Side-chain requirements for a minibinder against Cas5

A surface of strands and loops that is rich in charged and polar groups poses a difficult chemical problem. Water already solvates it well, so a binder must replace the hydrogen bonds it displaces, answer the charges and cover what little nonpolar area is exposed. The site examined here, on the bacterial type I-C CRISPR-associated protein Cas5, was of this kind. All structures and binding outcomes below were predicted in silico, and none was measured.

Target sequence: MTSKTYEIKLEIAGPTAIWTRPDTGDSPGTYPAPTRSAAKGIFEAILWNPAVEIVPTRVEICEPLVYHHYATNYGGPQRKSAQIRDDNNYQLFATVLVNVRYRLYADLNSVSRSDFPPKILYWLERTRSPCHAFKEIFERRLKRGQCHYVPSLGWREFAPNYVGRLQIALYPTQADLNLSLPSMPDQVFHKPTYGEHALAYEQGLVIESGILAYGADHAE

Starting design, a minibinder of 85 residues: MVEEYKKLMKELLKKNGLYSEEVDRFFEEKLEEFKRELKSGVEYSSPRNKMILEFIKELKKKFKTKPEVRKEIILLLFDLLREFR

This is the structural model for those sequences.
């Protein structure tokens, strides 16, 4: 079978991560693994092309989940315009993950548009399979440590100490991790305009044997 | 490659004491449900996740399963179901 679907993969690790729940303004909590949009952002930090869509499919959790209460005087998303004048020493409390490692997987889709910039149209005319070409470039960048920008583990200051090819033998998937995430969508979409009803609780956010499968949930 | 992945799935299940005709029928039933949802236009990720979780749930219901074996089954299902995307 000639494959019509191309997959890209990466491993990312670091000392601190926060996969922010969009639930409560100044006291952020974390999901145990990247959200789908965060995973997409990590891939896009390596390579981005408007003619190719990255669609994260799953994440493998490669270290135990260890939560830490994090306090900082200078970080995170505490720069609300209303508070900037008075917050020289504002202390932020957050729940973060420590010593994290993830393997991220995504499928590639071609994007068909007539309004691409001329540079992209020129490239498309010379490329029989945009997704195949994208994958080859992505893998070379990953091997060489090249990126458009350095991805973060949530907040910008949470830099990874590894971004690269999969290291399955060194860091096996934590298969003993089996978690159900009850009520999570209700914290994520308490506002009516964010698909609260469609995500009526992807209460099926399940880490099964260390694997979280991203779904096209109902709110797309 | 679909038949190759199905063969690998049967071998994995047999190797770990998780195979039966009942399990095989359940697997095929869920695979056909998956295909029907794709044909009806449902976005791929939703029926994929549904099949994976339902199959794992059925195995856990009928057998004492090891986490490492469930992991391998899940990974193989990801590969198999991609063939229909």
């Amino acid at each position: 079978m000639t494959s019509k679907t191309y997959e890209i993969k990466l491993e990312i690790a670091g000392p601190t991560a926060i996969w922010t729940r969009p639930d409560t303004g100044d006291s952020p909590g974390t999901y145990p693994a990247p959200t789908r949009s965060a995973a997409k952002g990590i891939f896009e930090a390596i390579l981005w092309n408007p003619a190719v869509e990255i669609v994260p499919t799953r994440v493998e959790i490669c270290e135990p989940l260890v939560y830490h209460h994090y306090a900082t005087n200078y970080g995170g998303p505490q720069r609300k315009s209303a508070q900037i004048r008075d917050d020289n020493n504002y202390q932020l409390f957050a729940t973060v993950l420590v010593n994290v490692r993830y393997r991220l997987y995504a499928d590639l889709n071609s994007v068909s548009r007539s309004d691409f910039p001329p540079k992209i149209l020129y490239w498309l005319e010379r490329t029989r399979s945009p997704c195949h070409a994208f994958k080859e470039i992505f893998e070379r960048r990953l091997k060489r440590g090249q990126c458009h920008y350095v991805p973060s583990l949530g907040w910008r200051e949470f830099a990874p100490n590894y971004v690269g090819r999969l290291q399955i033998a060194l860091y096996p998937t934590q298969a003993d991790l089996n978690l159900s995430l009850p009520s999570m969508p209700d914290q994520v979409f308490h506002k009516p305009t964010y698909g609260e009803h469609a995500l009526a609780y992807e209460q099926g956010l399940v880490i099964e044997s260390g694997i979280l499968a991203y779904g096209a949930d109902h709110a797309e | 490659m679909v038949e190759e992945y199905k063969k690998l799935m049967k071998e994995l299940l047999k190797k770990n004491g998780l195979y039966s005709e009942e399990v095989d029928r359940f697997f095929e039933e869920k695979l056909e449900e998956f295909k029907r949802e794709l044909k009806s236009g449902v976005e791929y990720s939703s029926p994929r996740n549904k099949m994976i979780l339902e199959f794992i749930k059925e195995l856990k219901k009928k057998f004492k399963t090891k986490p490492e074996v469930r992991k391998e089954i899940i990974l193989l299902l990801f590969d198999l179901l991609r063939e229909f995307r």

The binder met the target through its third and fourth helices. Helix 3 lay against target Glu208 and the stretch from Tyr214 to Ala216, while helix 4 ran from target Ala175 across Ile211 to Glu7 and Asp107. Each mutant was made from the running best, initially the starting design, and compared with it. Every substitution refers to the binder.

1. N49H replaced the helix 3 asparagine that hydrogen-bonded to the backbone of target Tyr214. Computed binding went down sharply, and the mutant could not be placed on the target with confidence. Histidine can also form hydrogen bonds, but its ring is bulkier and holds its polar atoms differently, so it probably could not reproduce the fit of the amide against the main chain.

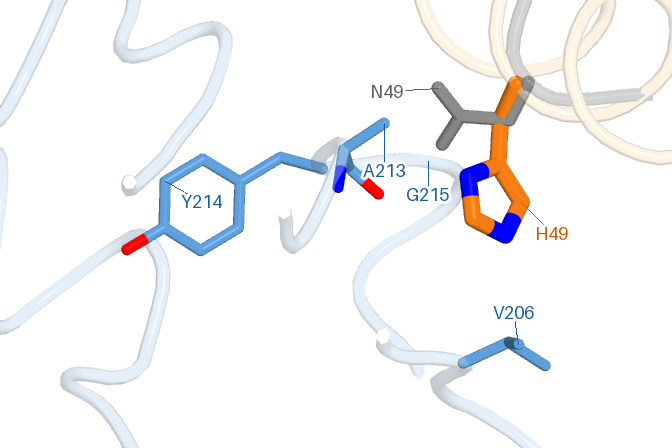
N49H beside target Val206, Ala213, Tyr214 and Gly215, with the old side chain in gray, the new one in orange and target residues in blue. In every panel, a dashed line is a polar contact in that particular model; only those that persist from model to model count as bonds in the text.

2. P67K put a long cationic side chain in place of a helix 4 proline that rested on target Ala175. The substitution was predicted to be strongly deleterious, and no reliable complex emerged. One possibility is that the target loop left too little room for lysine, although removing proline could also have altered the helix.

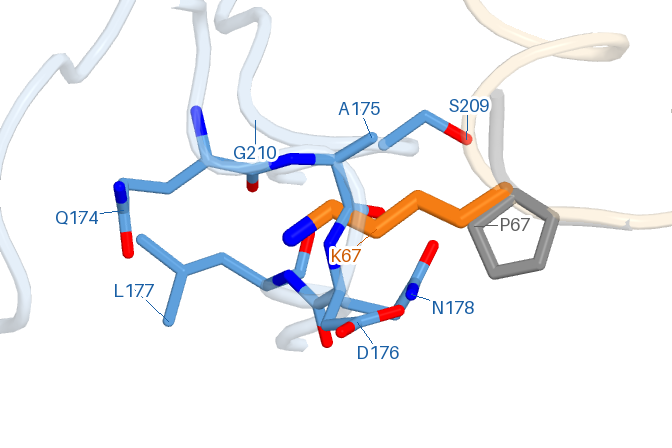
P67K and the target segment from Gln174 to Asn178, with Ser209 and Gly210.

3. S45L+P67E altered both helices. Ser45 had hydrogen-bonded to target Arg36 and lain against Gly215 and Ala216, while Pro67 had contacted Ala175. Predicted affinity was much lower, and the binding mode became uncertain. Leucine may have crowded the target backbone, or glutamate may have been repelled by nearby target Asp176, but the effects could not be separated.

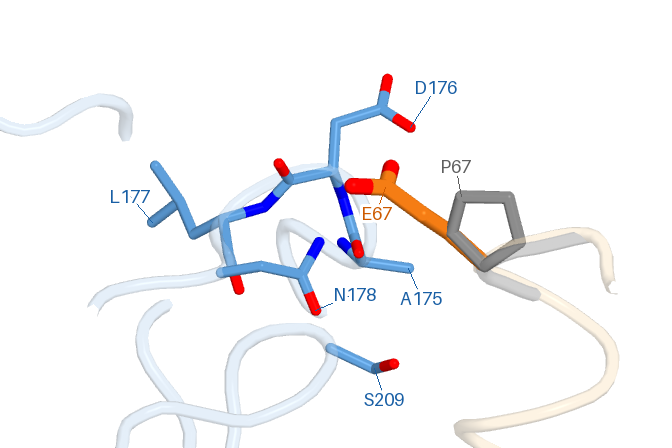
P67E near target Ala175, Asp176, Leu177, Asn178 and Ser209.

4. E43M exchanged a loop glutamate, which only grazed target Ala216, for a flexible nonpolar residue. This was predicted to impair binding severely, leaving no dependable placement. So marginal a contact did not explain the size of the loss.

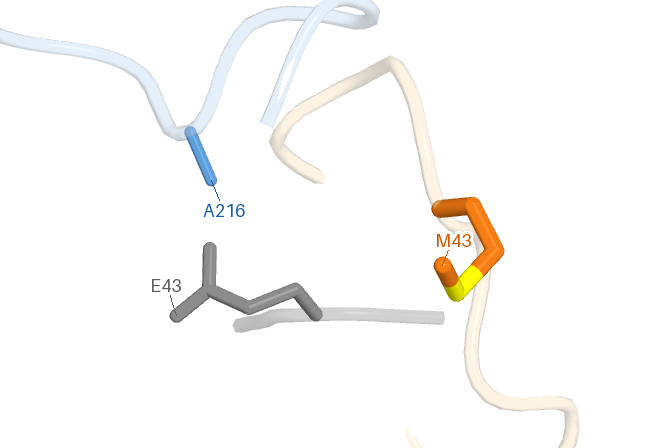
E43M next to target Ala216.

5. K71R+R82E changed two basic residues of helix 4. Lys71 had leaned on target Thr173 and Ala175, and Arg82 had formed salt bridges with target Glu7 and Asp107. Predicted affinity decreased greatly, and the interface was no longer well defined. Reversing the charge at position 82 would have set a carboxylate against an acidic patch, which was the likelier cause, though the conservative K71R was never tested alone.

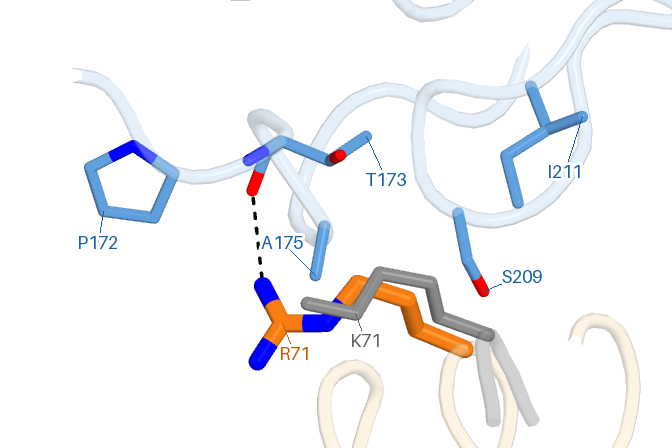
K71R among target Pro172, Thr173, Ala175, Ser209 and Ile211.

6. R48F substituted an aromatic ring for the helix 3 arginine that hydrogen-bonded to the backbones of target Thr57 and Tyr214. Computed binding went down steeply, and no trustworthy arrangement of the two chains was found. Phenylalanine has no side-chain donor, so it would presumably have covered these backbone groups without satisfying them.

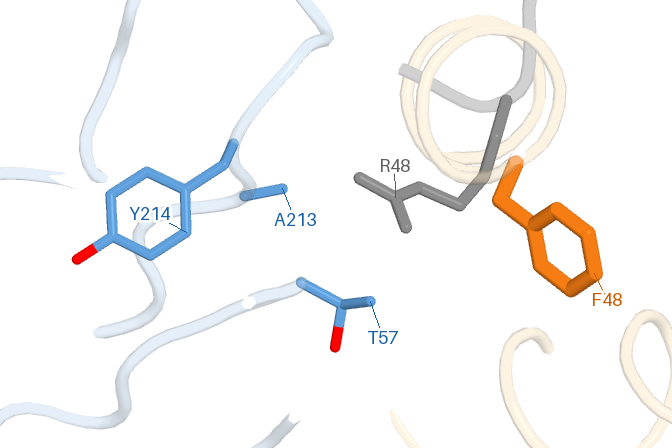
R48F with target Thr57, Ala213 and Tyr214.

7. E43W introduced a large indole where Glu43 had brushed target Ala216. The change was predicted to be highly deleterious, and the mutant lacked a credible position on the target. As with methionine, extra nonpolar surface brought no predicted benefit. The glutamate may have supported the binder's own loop, but its contacts with the target offered no explanation.

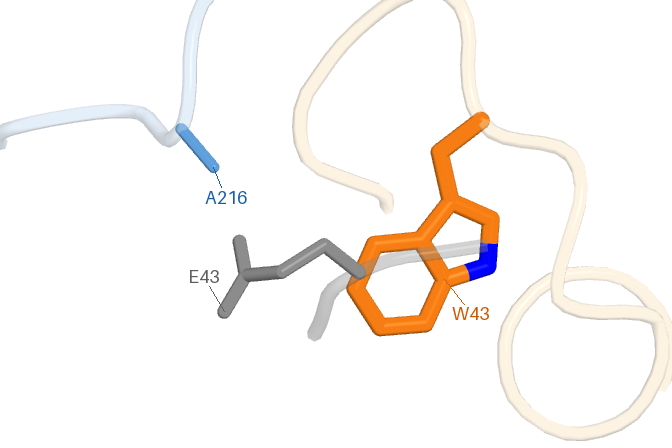
E43W alongside target Ala216.

8. F78W enlarged the helix 4 aromatic residue that sat on target Arg58 and Ala213. Predicted affinity was far lower, and the complex could not be modelled reliably. A phenyl ring suits the methyl group of an alanine and the aliphatic stem of an arginine, and the wider indole probably exceeded the space between them.

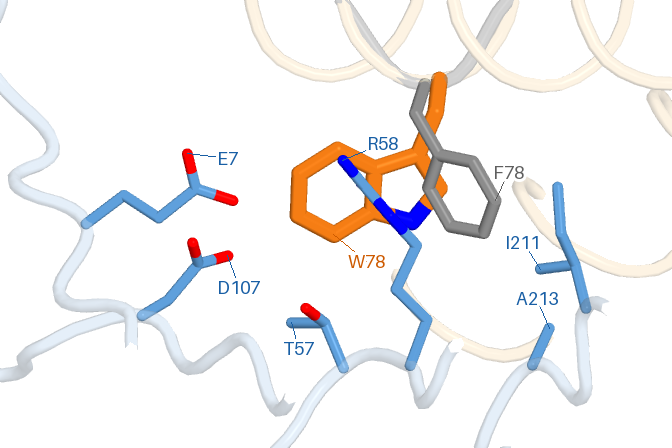
F78W surrounded by target Glu7, Thr57, Arg58, Asp107, Ile211 and Ala213.

9. S46N+P67G replaced Ser46 of helix 3, which scarcely reached target Ala216, and Pro67, which rested on target Ala175. The pair was predicted to improve binding greatly, and this mutant became the running best. Asn46 still only skimmed Ala216, while Gly67 made faint contact with target Ala175, Asp176 and Ser209. Elsewhere, binder Ser45 lost its hydrogen bond to target Arg36, and binder Arg48 lost the one to the Thr57 backbone. These contacts did not account for the gain. Glycine may have let helix 4 settle against the target loop, consistent with the poor predictions for mutants carrying lysine or glutamate there, but neither substitution was isolated.

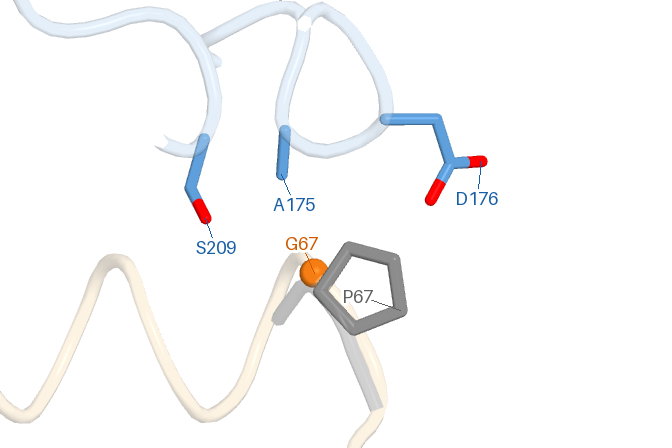
P67G facing target Ala175, Asp176 and Ser209.

10. E83S, made on the background of S46N+P67G, shortened a helix 4 glutamate that had no persistent contact with the target. Computed binding went down markedly, and the position of the binder became doubtful. No lost contact explained this. Serine favors helices less than glutamate does, so the end of the helix carrying binder Arg82 may have been loosened.

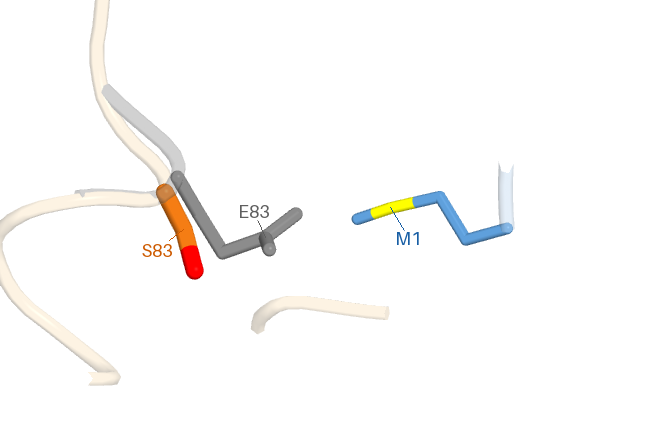
E83S shown with target Met1.

11. N49V+G67W placed hydrophobic side chains at Asn49, the partner of the target Tyr214 backbone, and at Gly67, which lightly touched target Ala175, Asp176 and Ser209. Predicted affinity decreased sharply, with no convincing complex. Valine could not supply the side-chain hydrogen bond, and tryptophan added great bulk close to the target loop. Either might have been sufficient.

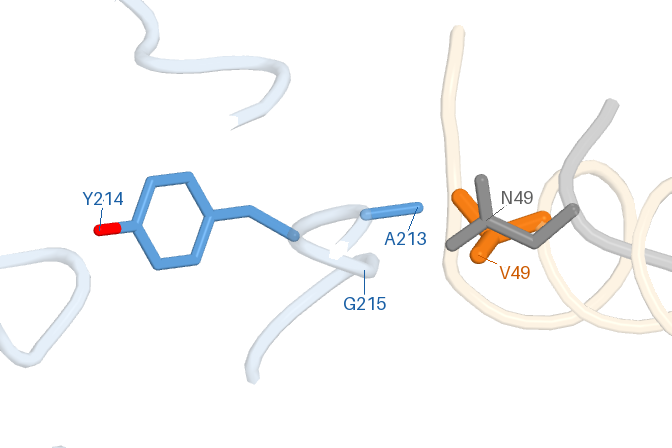
N49V opposite target Ala213, Tyr214 and Gly215.

12. M1Y+N49L changed the first residue of the binder, which made no lasting contact with the target, together with Asn49 and its hydrogen bond to the target Tyr214 backbone. The combination was predicted to impair binding heavily, and the docking geometry was left unresolved. Leucine resembles asparagine in shape but lacks its polar atoms, which suggested that filling the space was not enough, although a contribution from M1Y could not be excluded.

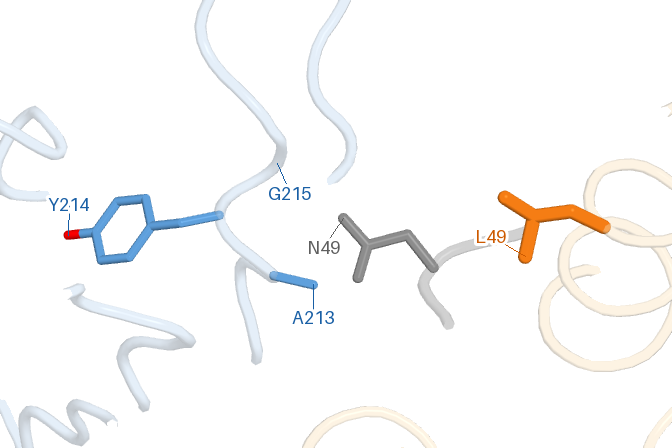
N49L against target Ala213, Tyr214 and Gly215.

13. E43K reversed the charge of Glu43, which in the running best now rested against target Ala216. Predicted affinity was much lower, and the mutant found no secure placement. Methionine, tryptophan and lysine differ widely, yet all removed the carboxylate. The negative charge may therefore have mattered, perhaps within the binder, since contact with an alanine would not require it.

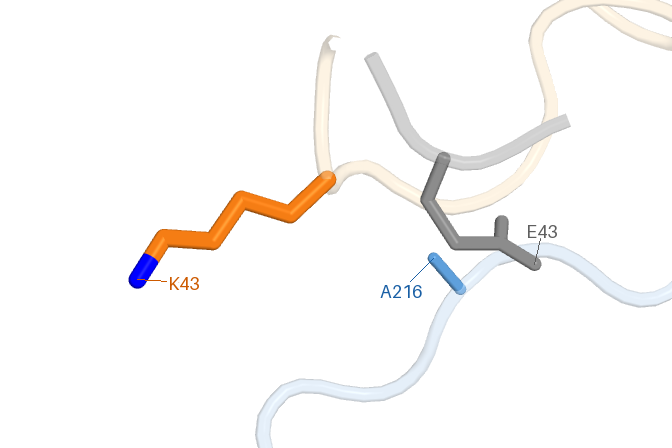
E43K close to target Ala216.

14. N49D converted the amide that hydrogen-bonded to the target Tyr214 backbone into a carboxylate of nearly the same size. This was predicted to be strongly deleterious, and confidence in the complex was lost. Aspartate cannot donate a hydrogen bond and is costly to bury. Together with the histidine, valine and leucine mutants, it pointed to a need for a compact, neutral donor.

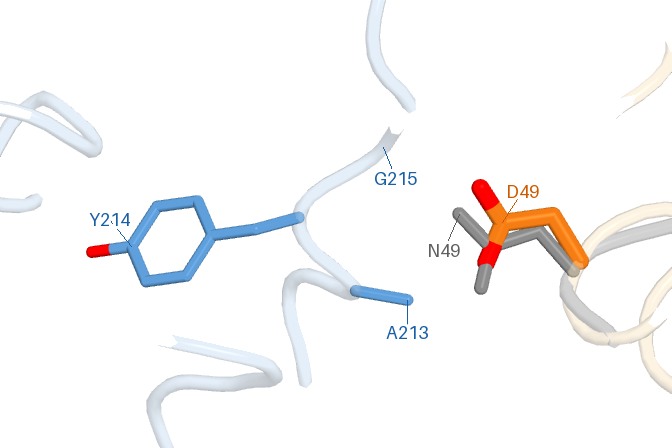
N49D near target Ala213, Tyr214 and Gly215.

15. S45A removed the hydroxyl of Ser45, a residue that by this stage lay on target Gly215 and hydrogen-bonded to the backbone of Ala216. Computed binding went up, and the mutant became the running best. Ala45 fitted against both Gly215 and Ala216, and binder Phe78 gained a contact with target Thr57. The hydrogen bond was evidently dispensable in the model. A methyl group probably suited this close approach, being cheaper to desolvate than a hydroxyl, more favorable to the helix and much smaller than the leucine tried earlier.

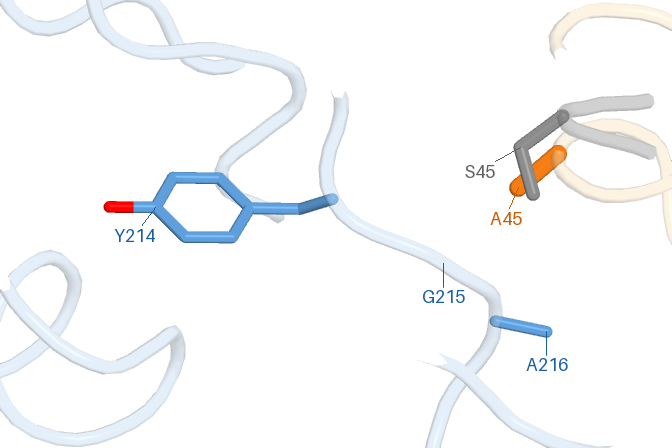
S45A beside target Tyr214, Gly215 and Ala216.

16. L53N+K60R altered two helix 3 residues. Leu53 had been in slight contact with target Val206 and Glu208, and Lys60 had formed a salt bridge with Glu208. Predicted affinity decreased greatly, and no dependable binding mode remained. Asparagine may have weakened the helix or its nonpolar packing, and arginine, despite retaining the charge, may have met Glu208 less well. The loss could not be assigned to either one.

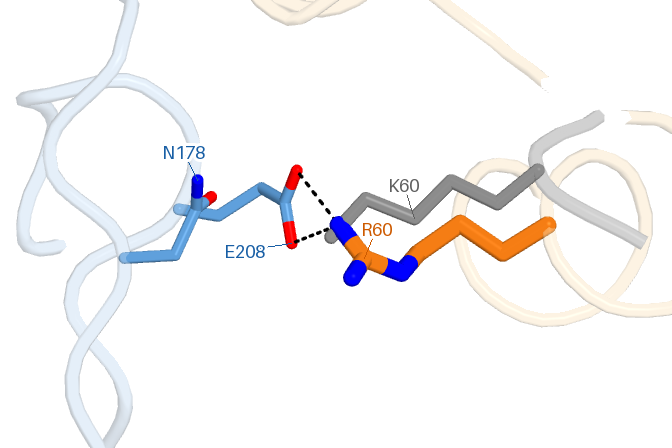
K60R with target Asn178 and Glu208.

The best design overall was mutant 15, which carried S45A+S46N+P67G. Its predicted binding was far better than that of the starting design, and its interface was modelled with confidence.

Final sequence: MVEEYKKLMKELLKKNGLYSEEVDRFFEEKLEEFKRELKSGVEYANPRNKMILEFIKELKKKFKTKGEVRKEIILLLFDLLREFR

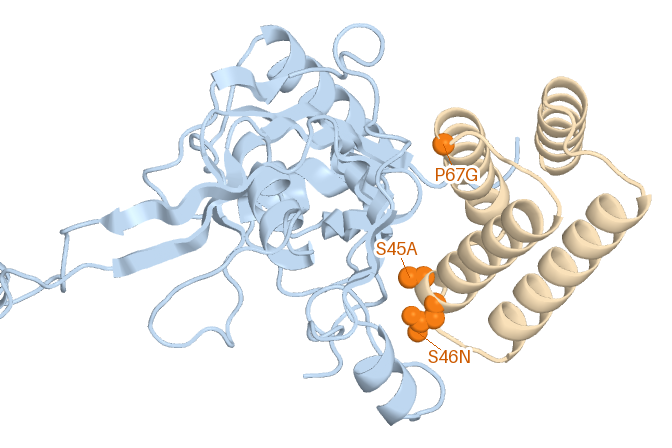
The final complex, with the target in pale blue, the binder in pale orange and the side chains that differ from the start as orange spheres.

The predictions favored a binder that combined a small nonpolar center with closely matched polar groups. Binder Ile74, Leu75 and Phe78 covered target Ile211, Ala213 and the neighborhood of Thr57 and Arg58, with phenylalanine preferred to tryptophan at position 78. The target Tyr214 backbone called for hydrogen-bonding partners, supplied by binder Arg48 and the compact amide of Asn49. Target acids were met by cations: Glu208 by binder Lys60 and Arg70, Glu7 by Arg82, and Asp107 by Arg85. Most of these nonpolar and ionic roles were inferred from the modelled structure and not tested singly, and like charges remained close between binder Asp79 and target Glu7, and between binder Arg82 and target Arg58.

Where the chains approached closely, the predictions favored small residues: alanine at binder position 45 and, in company with Asn46, glycine at position 67. They also favored keeping binder Glu43 and Glu83, despite their slight or absent target contacts. The features they disfavored were added bulk at positions 45, 67 and 78, replacement of the hydrogen-bonding side chains at 48 and 49, and an acid at 82, with the evidence at 45 and 82 resting on double mutants.